Scientist: The target is a bacterial PemK/MazF family toxin from a type II toxin-antitoxin system.

Target sequence: MLYRRGDVVLALFPNADLRTAKRRPVLIVQADNLGTGLGQTITAMITSNLARAGHPSRVFVSLATPEGQQTRLLADSVIMTDNLVTLLEVEIDRKIGTWSNMARVDAAIKYTLAIPSTGRTAKYQKKF

Starting nanobody, numbered sequentially along the chain: EVQLVESGGGLVQPGGSLTLSCAASGFTVSDRGMAWYRQAPGKKRELVAGINDDGRTSYMDSVKGRFTISRDNAKNSVYLQMNSLRAEDTAVYYCAAAGADSGLYAEYWGQGTLVTVSS

Predicted complex (target, then binder):
């Protein structure tokens, strides 16, 4: 696999007209060793629309932080785990940066997909 | 034919102020993310301030409260007001713009303007 989890990559996304596409930074969120034999990877969309910040499915990227600087993004941004897209690796132009705080992305993905958090899951007791 | 031309750099004493200007051509500044970067000798280029297409601004931590990014749509220009300058602000400052497609990635760069802060 050419790309690693946490890479910020420039990739093609179809426009609403389905005839043209835009290049957008996206975050690789697929496991490095998934081993499906497919030439594809799962990504999370990134937006500059900060009205989308603050929701538990979203991760704010601040340029004031070293983590934000490492992404090479132009402005404060939001990683949207409620907008996951599987891309062919051939549709990825190149790596442009890295997001190092994947723990925050993991928490957001678990929220988005209704996966319980280990530290916040109520204990389930069986009497059998 | 996107072009970005910076101006306003120069020599200034610590505590002084400068205004950098970036005149854009080939696109409308309000349609793109715009940013100022800087690079000191022997250091990595770093993002100083950004303004996205909806007008929201962002700053690196060390310049918050001292620097202000703004735009003037009538002049198709972006500015960086730099106040309370320090020696560590000495760098070449670059204007950058997102491409029409990318939205968040600096594809176009100016030639840079030198800011020197020395006593």
């Amino acid at each position: 696999m050419l790309y690693r989890r946490g890479d910020v990559v420039l990739a093609l996304f179809p426009n609403a007209d389905l005839r043209t596409a835009k290049r957008r930074p996206v975050l690789i969120v697929q496991a490095d060793n998934l081993g499906t034999g497919l030439g594809q990877t799962i990504t999370a969309m990134i937006t500059s629309n900060l009205a989308r910040a603050g929701h538990p499915s979203r991760v704010f990227v601040s340029l004031a932080t070293p983590e934000g600087q490492q992404t090479r993004l132009l402005a404060d941004s939001v990683i949207m785990t409620d907008n996951l897209v599987t891309l062919l690796e051939v549709e990825i132009d190149r790596k442009i940066g890295t997001w190092s705080n994947m723990a925050r992305v993991d928490a957001a993905i678990k929220y988005t997909l209704a996966i319980p958090s280990t530290g916040r899951t109520a204990k389930y007791q069986k009497k059998f | 034919e996107v072009q970005l031309v910076e101006s306003g750099g120069g020599l200034v004493q610590p505590g002084g102020s400068l205004t950098l200007s970036c005149a854009a051509s080939g696109f409308t500044v309000s349609d793109r993310g715009m940013a100022w970067y800087r690079q000191a000798p022997g250091k990595k280029r770093e993002l100083v301030a950004g303004i996205n297409d909806d007008g929201r601004t962002s700053y690196m931590d060390s310049v918050k409260g001292r620097f202000t990014i703004s735009r003037d749509n009538a002049k198709n220009s972006v500015y960086l007001q730099m106040n309370s300058l320090r020696a560590e602000d000495t760098a070449v400052y670059y204007c950058a713009a997102a491409g029409a497609d990318s939205g968040l990635y600096a594809e176009y760069w100016g030639q840079g303007t030198l800011v020197t802060v020395s006593s």

Colleague: Every structure here, and every gain, loss or lack of change, is computed rather than measured.

Scientist: The first trial is N52→Y, in the binder's CDR2. What happens?

Colleague: Predicted binding is reduced. N52 only grazes target S48 and A75, and with tyrosine there is no reliable placement of the binder. The ring may be too bulky for that spot, but there are no new contacts to check this against.

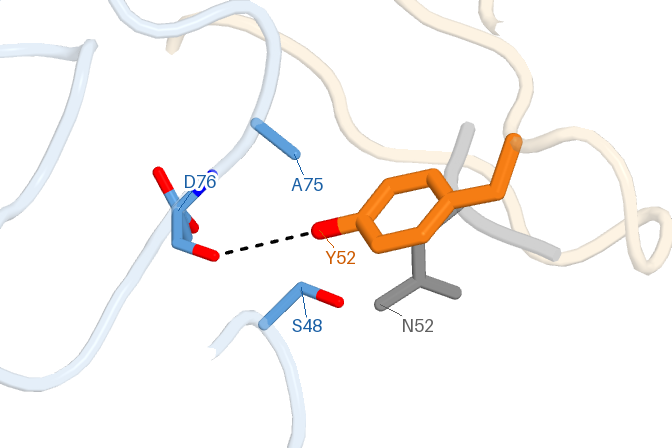
N52→Y near target S48, A75 and D76, with the old side chain gray, the new one orange and target residues blue. The close-ups each come from a single predicted structure, whose polar contacts are dashed; the text goes by what most predictions agree on, which may be fewer bonds.

Scientist: What about L104→I, in CDR3?

Colleague: It underperforms the starting design in silico. L104 nestles against target P25, I46, T47 and S48, while its backbone hydrogen-bonds to that of target L74. Isoleucine leaves the binding arrangement uncertain. It is just as hydrophobic but branches closer to the backbone, which suggests that shape matters here.

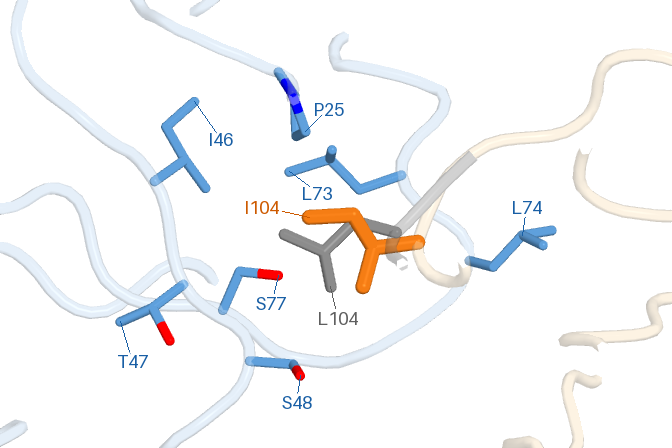
L104→I among target P25, I46, T47, S48 and L74.

Scientist: And G103→N, one position earlier?

Colleague: Computed binding goes up, and this becomes the running best. Glycine and asparagine both just brush target L74, so the contacts don't explain the gain. Replacing glycine might restrain the loop, though that is conjecture.

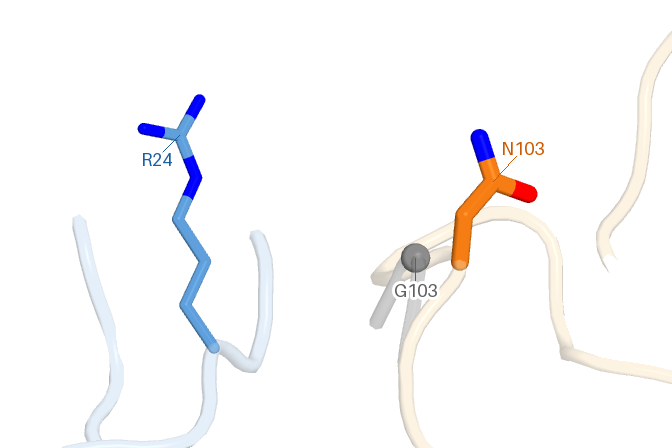
G103→N beside target R24.

Scientist: With N103 in the binder, what does L104→H do?

Colleague: The mutation is predicted to be harmful. Leucine's fit against target P25 and I46 through S48 gives way to a complex that can't be modelled with confidence. A flat, polar ring is probably a poor substitute for an aliphatic side chain on this partly nonpolar surface.

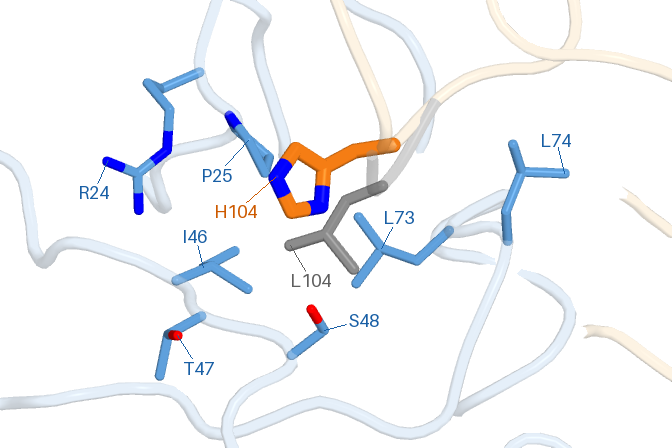
L104→H with target P25, I46, T47, S48 and L74.

Scientist: Back in CDR2, how does N52→I fare?

Colleague: Predicted affinity is much higher, so I52 joins N103 in the running best. In this background asparagine skims target S48, while isoleucine lightly meets target L74 and A75 as well. More happens nearby: binder R56 gains a hydrogen bond to the backbone of target D76, and binder S58 and L104 settle against target A75. In exchange, binder Y37 leaves target L74, L104 leaves target I46, and S58 loses a hydrogen bond to target D76. A compact hydrophobic residue may help its neighbors seat against this target loop.

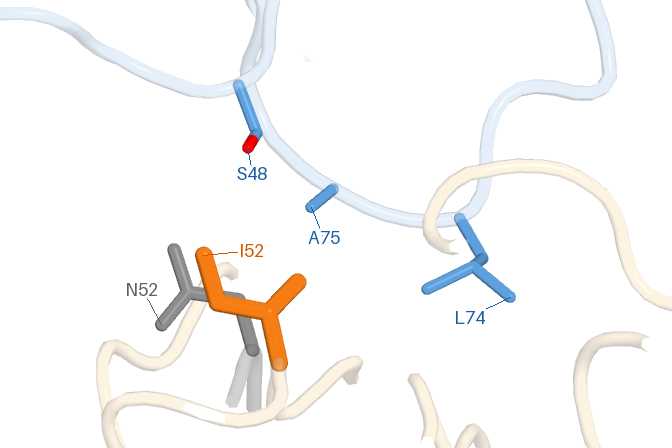
N52→I near target S48, L74 and A75.

Scientist: What comes of G33→W, in CDR1?

Colleague: Computed binding goes down sharply. Glycine hardly reaches target L74, whereas tryptophan presses on target S48, L74 and A75. Binder Y37 and A106 also pick up L74, but binder S58 and L104 lose A75. The large ring may wedge into the interface and disturb its neighbors, so added contact need not mean a better fit.

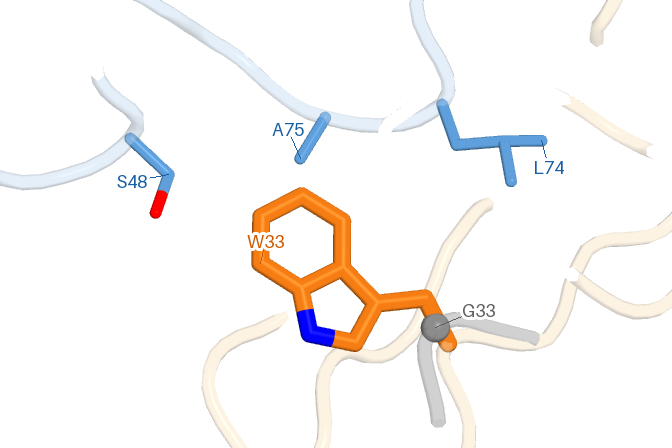
G33→W with target S48, L74 and A75.

Scientist: Suppose the binder takes a negative charge with N103→D?

Colleague: Predicted binding is essentially unchanged. N103 has only glancing contact with target S48 and L74. Aspartate rests against target R24 and forms a backbone-to-backbone hydrogen bond with target R23, while binder Y37 regains target L74. An acid seems suited to those arginines, yet brings no clear net benefit, and N103 stays.

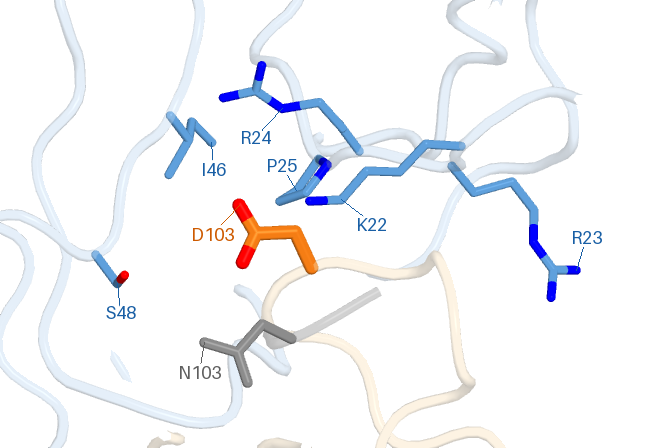
N103→D near target K22, R23, R24 and S48.

Scientist: How about Y105→V, also in CDR3?

Colleague: It outperforms the running best in silico and is carried forward. Tyrosine lies against target L10, R94 and I96. Valine keeps L10 and I96 and trades R94 for target P25. Elsewhere, binder A35 meets target L74, binder L104 reaches target S77, and binder Y37 hydrogen-bonds to the backbone of target R72. A small branched side chain seems to suit this hydrophobic patch, perhaps letting the surrounding surfaces draw closer.

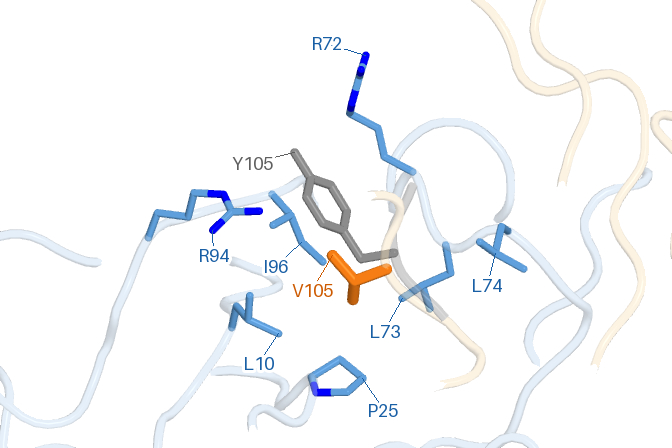
Y105→V among target L10, P25, R94 and I96.

Scientist: On that design, what is the effect of L104→F?

Colleague: Predicted affinity is lower. Phenylalanine preserves the backbone hydrogen bond with target L74 and most of leucine's packing, giving up target A75 while adding target L73 and L74. Those contacts alone don't account for the drop, though a rigid ring may fit the space less comfortably.

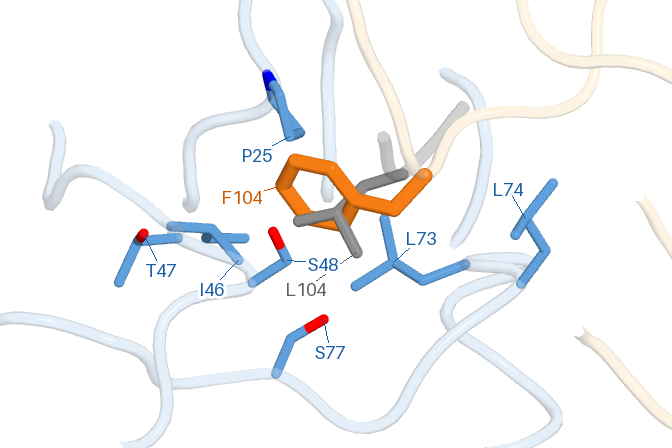
L104→F with target P25, I46, S48, L73, L74 and S77.

Scientist: And R56→S, in CDR2?

Colleague: Computed binding goes down. Arginine hydrogen-bonds to the target backbone at S48 and D76 and lies along target L50. Serine makes no lasting contact, and the bond from binder Y37 to target R72 also disappears. Serine is presumably too short to span the gap.

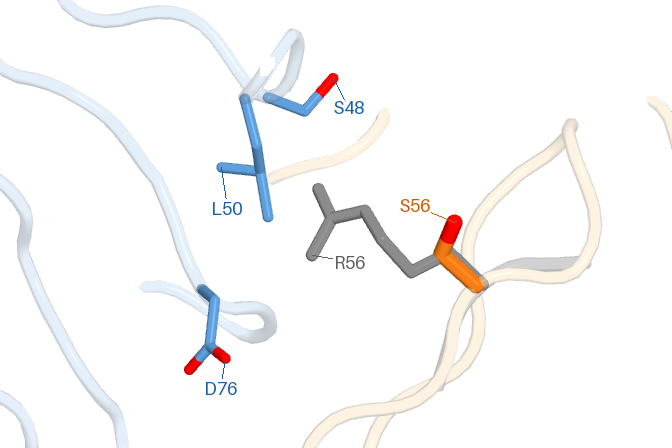
R56→S near target S48, L50 and D76.

Scientist: What does the binder's L104→Y mutation give?

Colleague: Predicted binding is greatly reduced. Tyrosine retains target P25, S48 and the backbone bond with L74, and adds target L73, but loses I46, T47, A75 and S77. Binder V105 also comes off target P25, binder A35 off target L74, and binder Y37 swaps its bond to target R72 for packing against L74. A new salt bridge from binder D101 to target R23 doesn't compensate. The ring with its added hydroxyl probably cannot sit where leucine does.

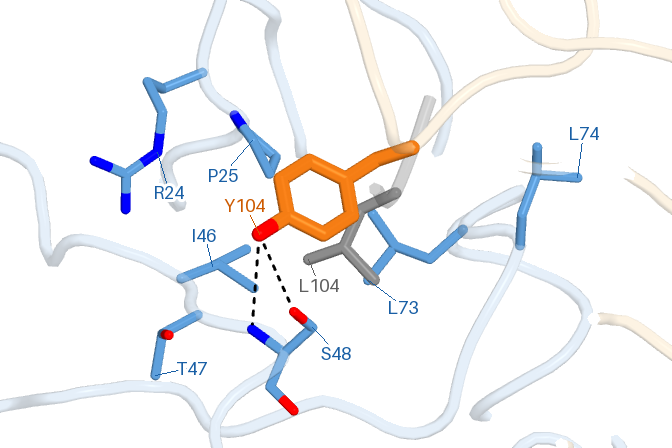
L104→Y among target P25, I46, T47, S48, L73 and L74.

Scientist: V105→L adds just one carbon to the binder. How does it compare?

Colleague: It underperforms by a wide margin in silico. Leucine still touches target L10 and I96 but misses P25. Binder A35 loses target L74, and binder Y37 loses its bond to target R72. Tyrosine at 105 lacks these same contacts, which supports the idea that the position favors compactness as well as hydrophobicity.

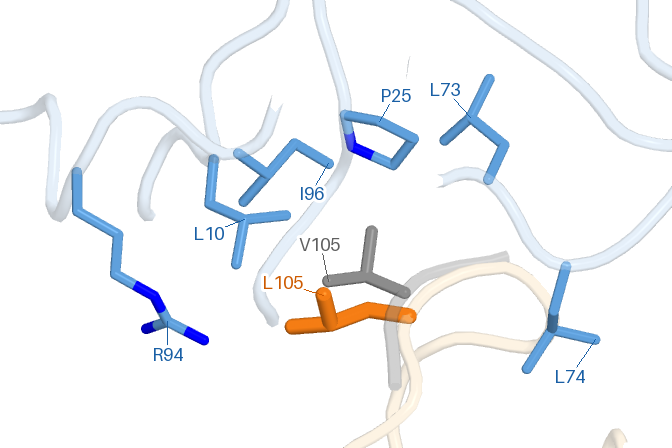
V105→L with target L10, P25, R94 and I96.

Scientist: What about Y59→I, in CDR2?

Colleague: It is predicted to be harmless, with no clear gain, so Y59 stays. Tyrosine only skirts target L63 and A64, and isoleucine has no consistent partner. Binder L47 loses its contacts with target L63 and Q69, and binder Y37 its bond to target R72. Meanwhile, binder M60, D101 and E107 pick up target L63, R24 and L10, respectively. These shifts may roughly cancel.

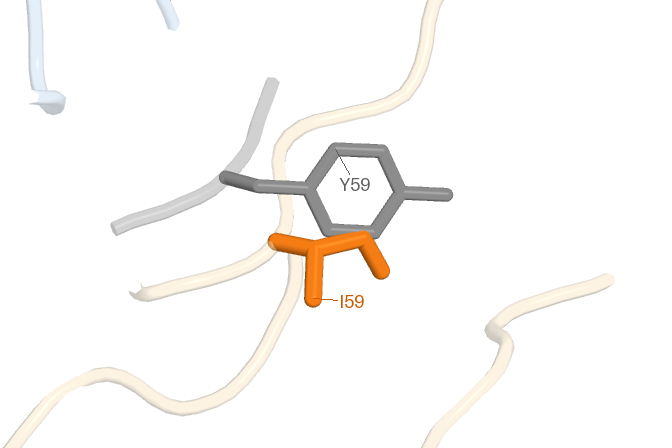
Y59→I, with no target residue close enough to be drawn.

Scientist: How does the binder respond to R56→N?

Colleague: Its predicted affinity is lower. Asparagine sustains neither arginine's hydrogen bonds to target S48 and D76 nor its contact with target L50, and binder Y37 again lets go of target R72. As with serine, being able to donate a hydrogen bond seems insufficient without arginine's reach or charge.

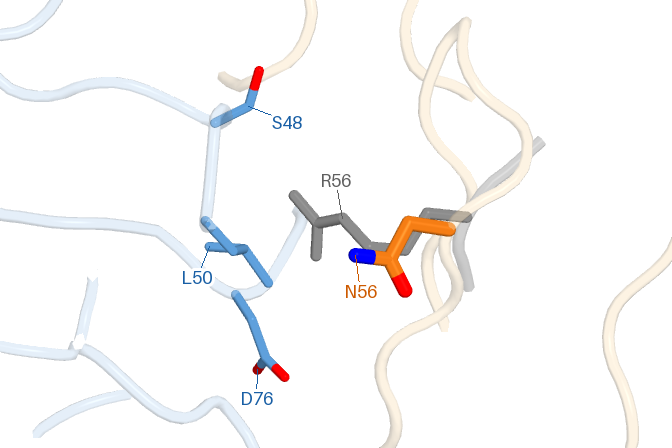
R56→N near target S48, L50 and D76.

Scientist: And M34→V, in CDR1?

Colleague: Computed binding stays about level, and the running best keeps M34. Either residue makes only marginal contact with target L74, consistent with a side chain that contributes little to the interface.

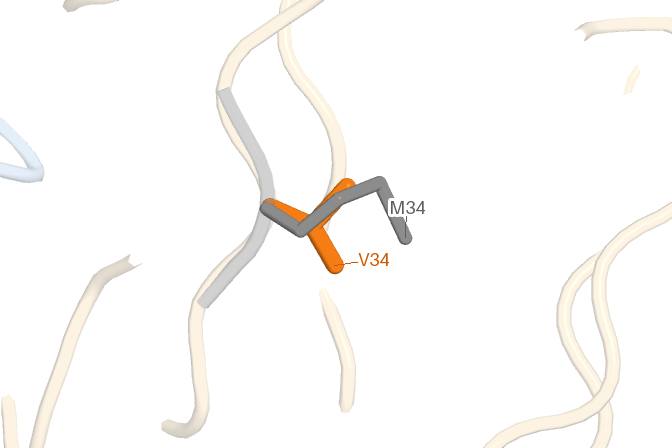
M34→V, with no target residue near enough to be shown.

Scientist: What happens with A106→Y, in CDR3?

Colleague: That mutation is predicted to be very harmful. Alanine sits at the fringe of target L74 and R94, while tyrosine leans directly on L74. Binder A35 and L47 lose their hold on L74, and binder Y37 loses its bond to target R72. New packing of binder I52 against target L74 and A75, and of L47 against target Q69, doesn't make up for it. As with tryptophan at binder position 33, a large ring appears to crowd this region.

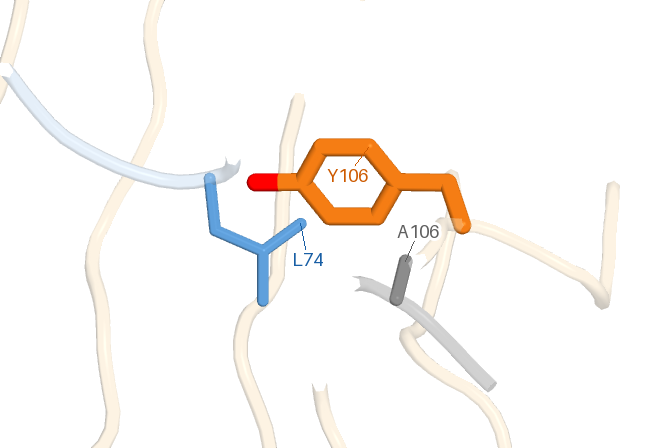
A106→Y beside target L74.

Scientist: Which design ranks highest overall?

Colleague: The one carrying N52→I, G103→N and Y105→V. It far outperforms the start in silico, and its interface is modelled with confidence.

Its sequence is: EVQLVESGGGLVQPGGSLTLSCAASGFTVSDRGMAWYRQAPGKKRELVAGIIDDGRTSYMDSVKGRFTISRDNAKNSVYLQMNSLRAEDTAVYYCAAAGADSNLVAEYWGQGTLVTVSS

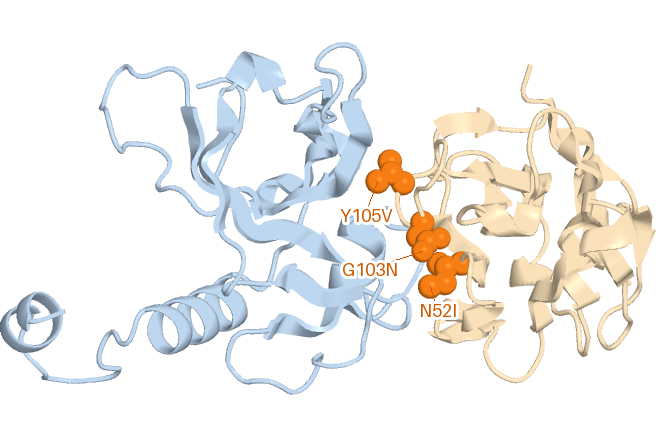
The whole final complex, with the target pale blue, the binder pale orange and the side chains that differ from the start as orange spheres.

Scientist: So what does this target want from a binder?

Colleague: The predictions favor closely fitted aliphatic side chains in CDR3. Leucine at 104 lies against target P25, I46, T47, S48, A75 and S77, with its backbone bonded to target L74. Valine at 105 covers target L10, P25 and I96. In CDR2, isoleucine is favored at 52, although its direct contact is light. Binder A35 and L47 flank target L74, and L47 also meets target L63.

Polar contacts surround this core. Arginine at binder position 56 reaches the target backbone at S48 and D76, and asparagine at 103 hydrogen-bonds to target S48 in the final model, though aspartate does about as well where it is tried. Binder Y37 and S58 bond to the target backbone at R72 and D76, respectively, and binder E107 forms salt bridges with target R23 and R94, but no mutation tests those positions.

Binder positions 34 and 59 tolerate the substitutions tried. The predictions argue against large aromatics at 33, 52 and 106, rings or isoleucine at 104, side chains larger than valine at 105, and short polar residues at 56.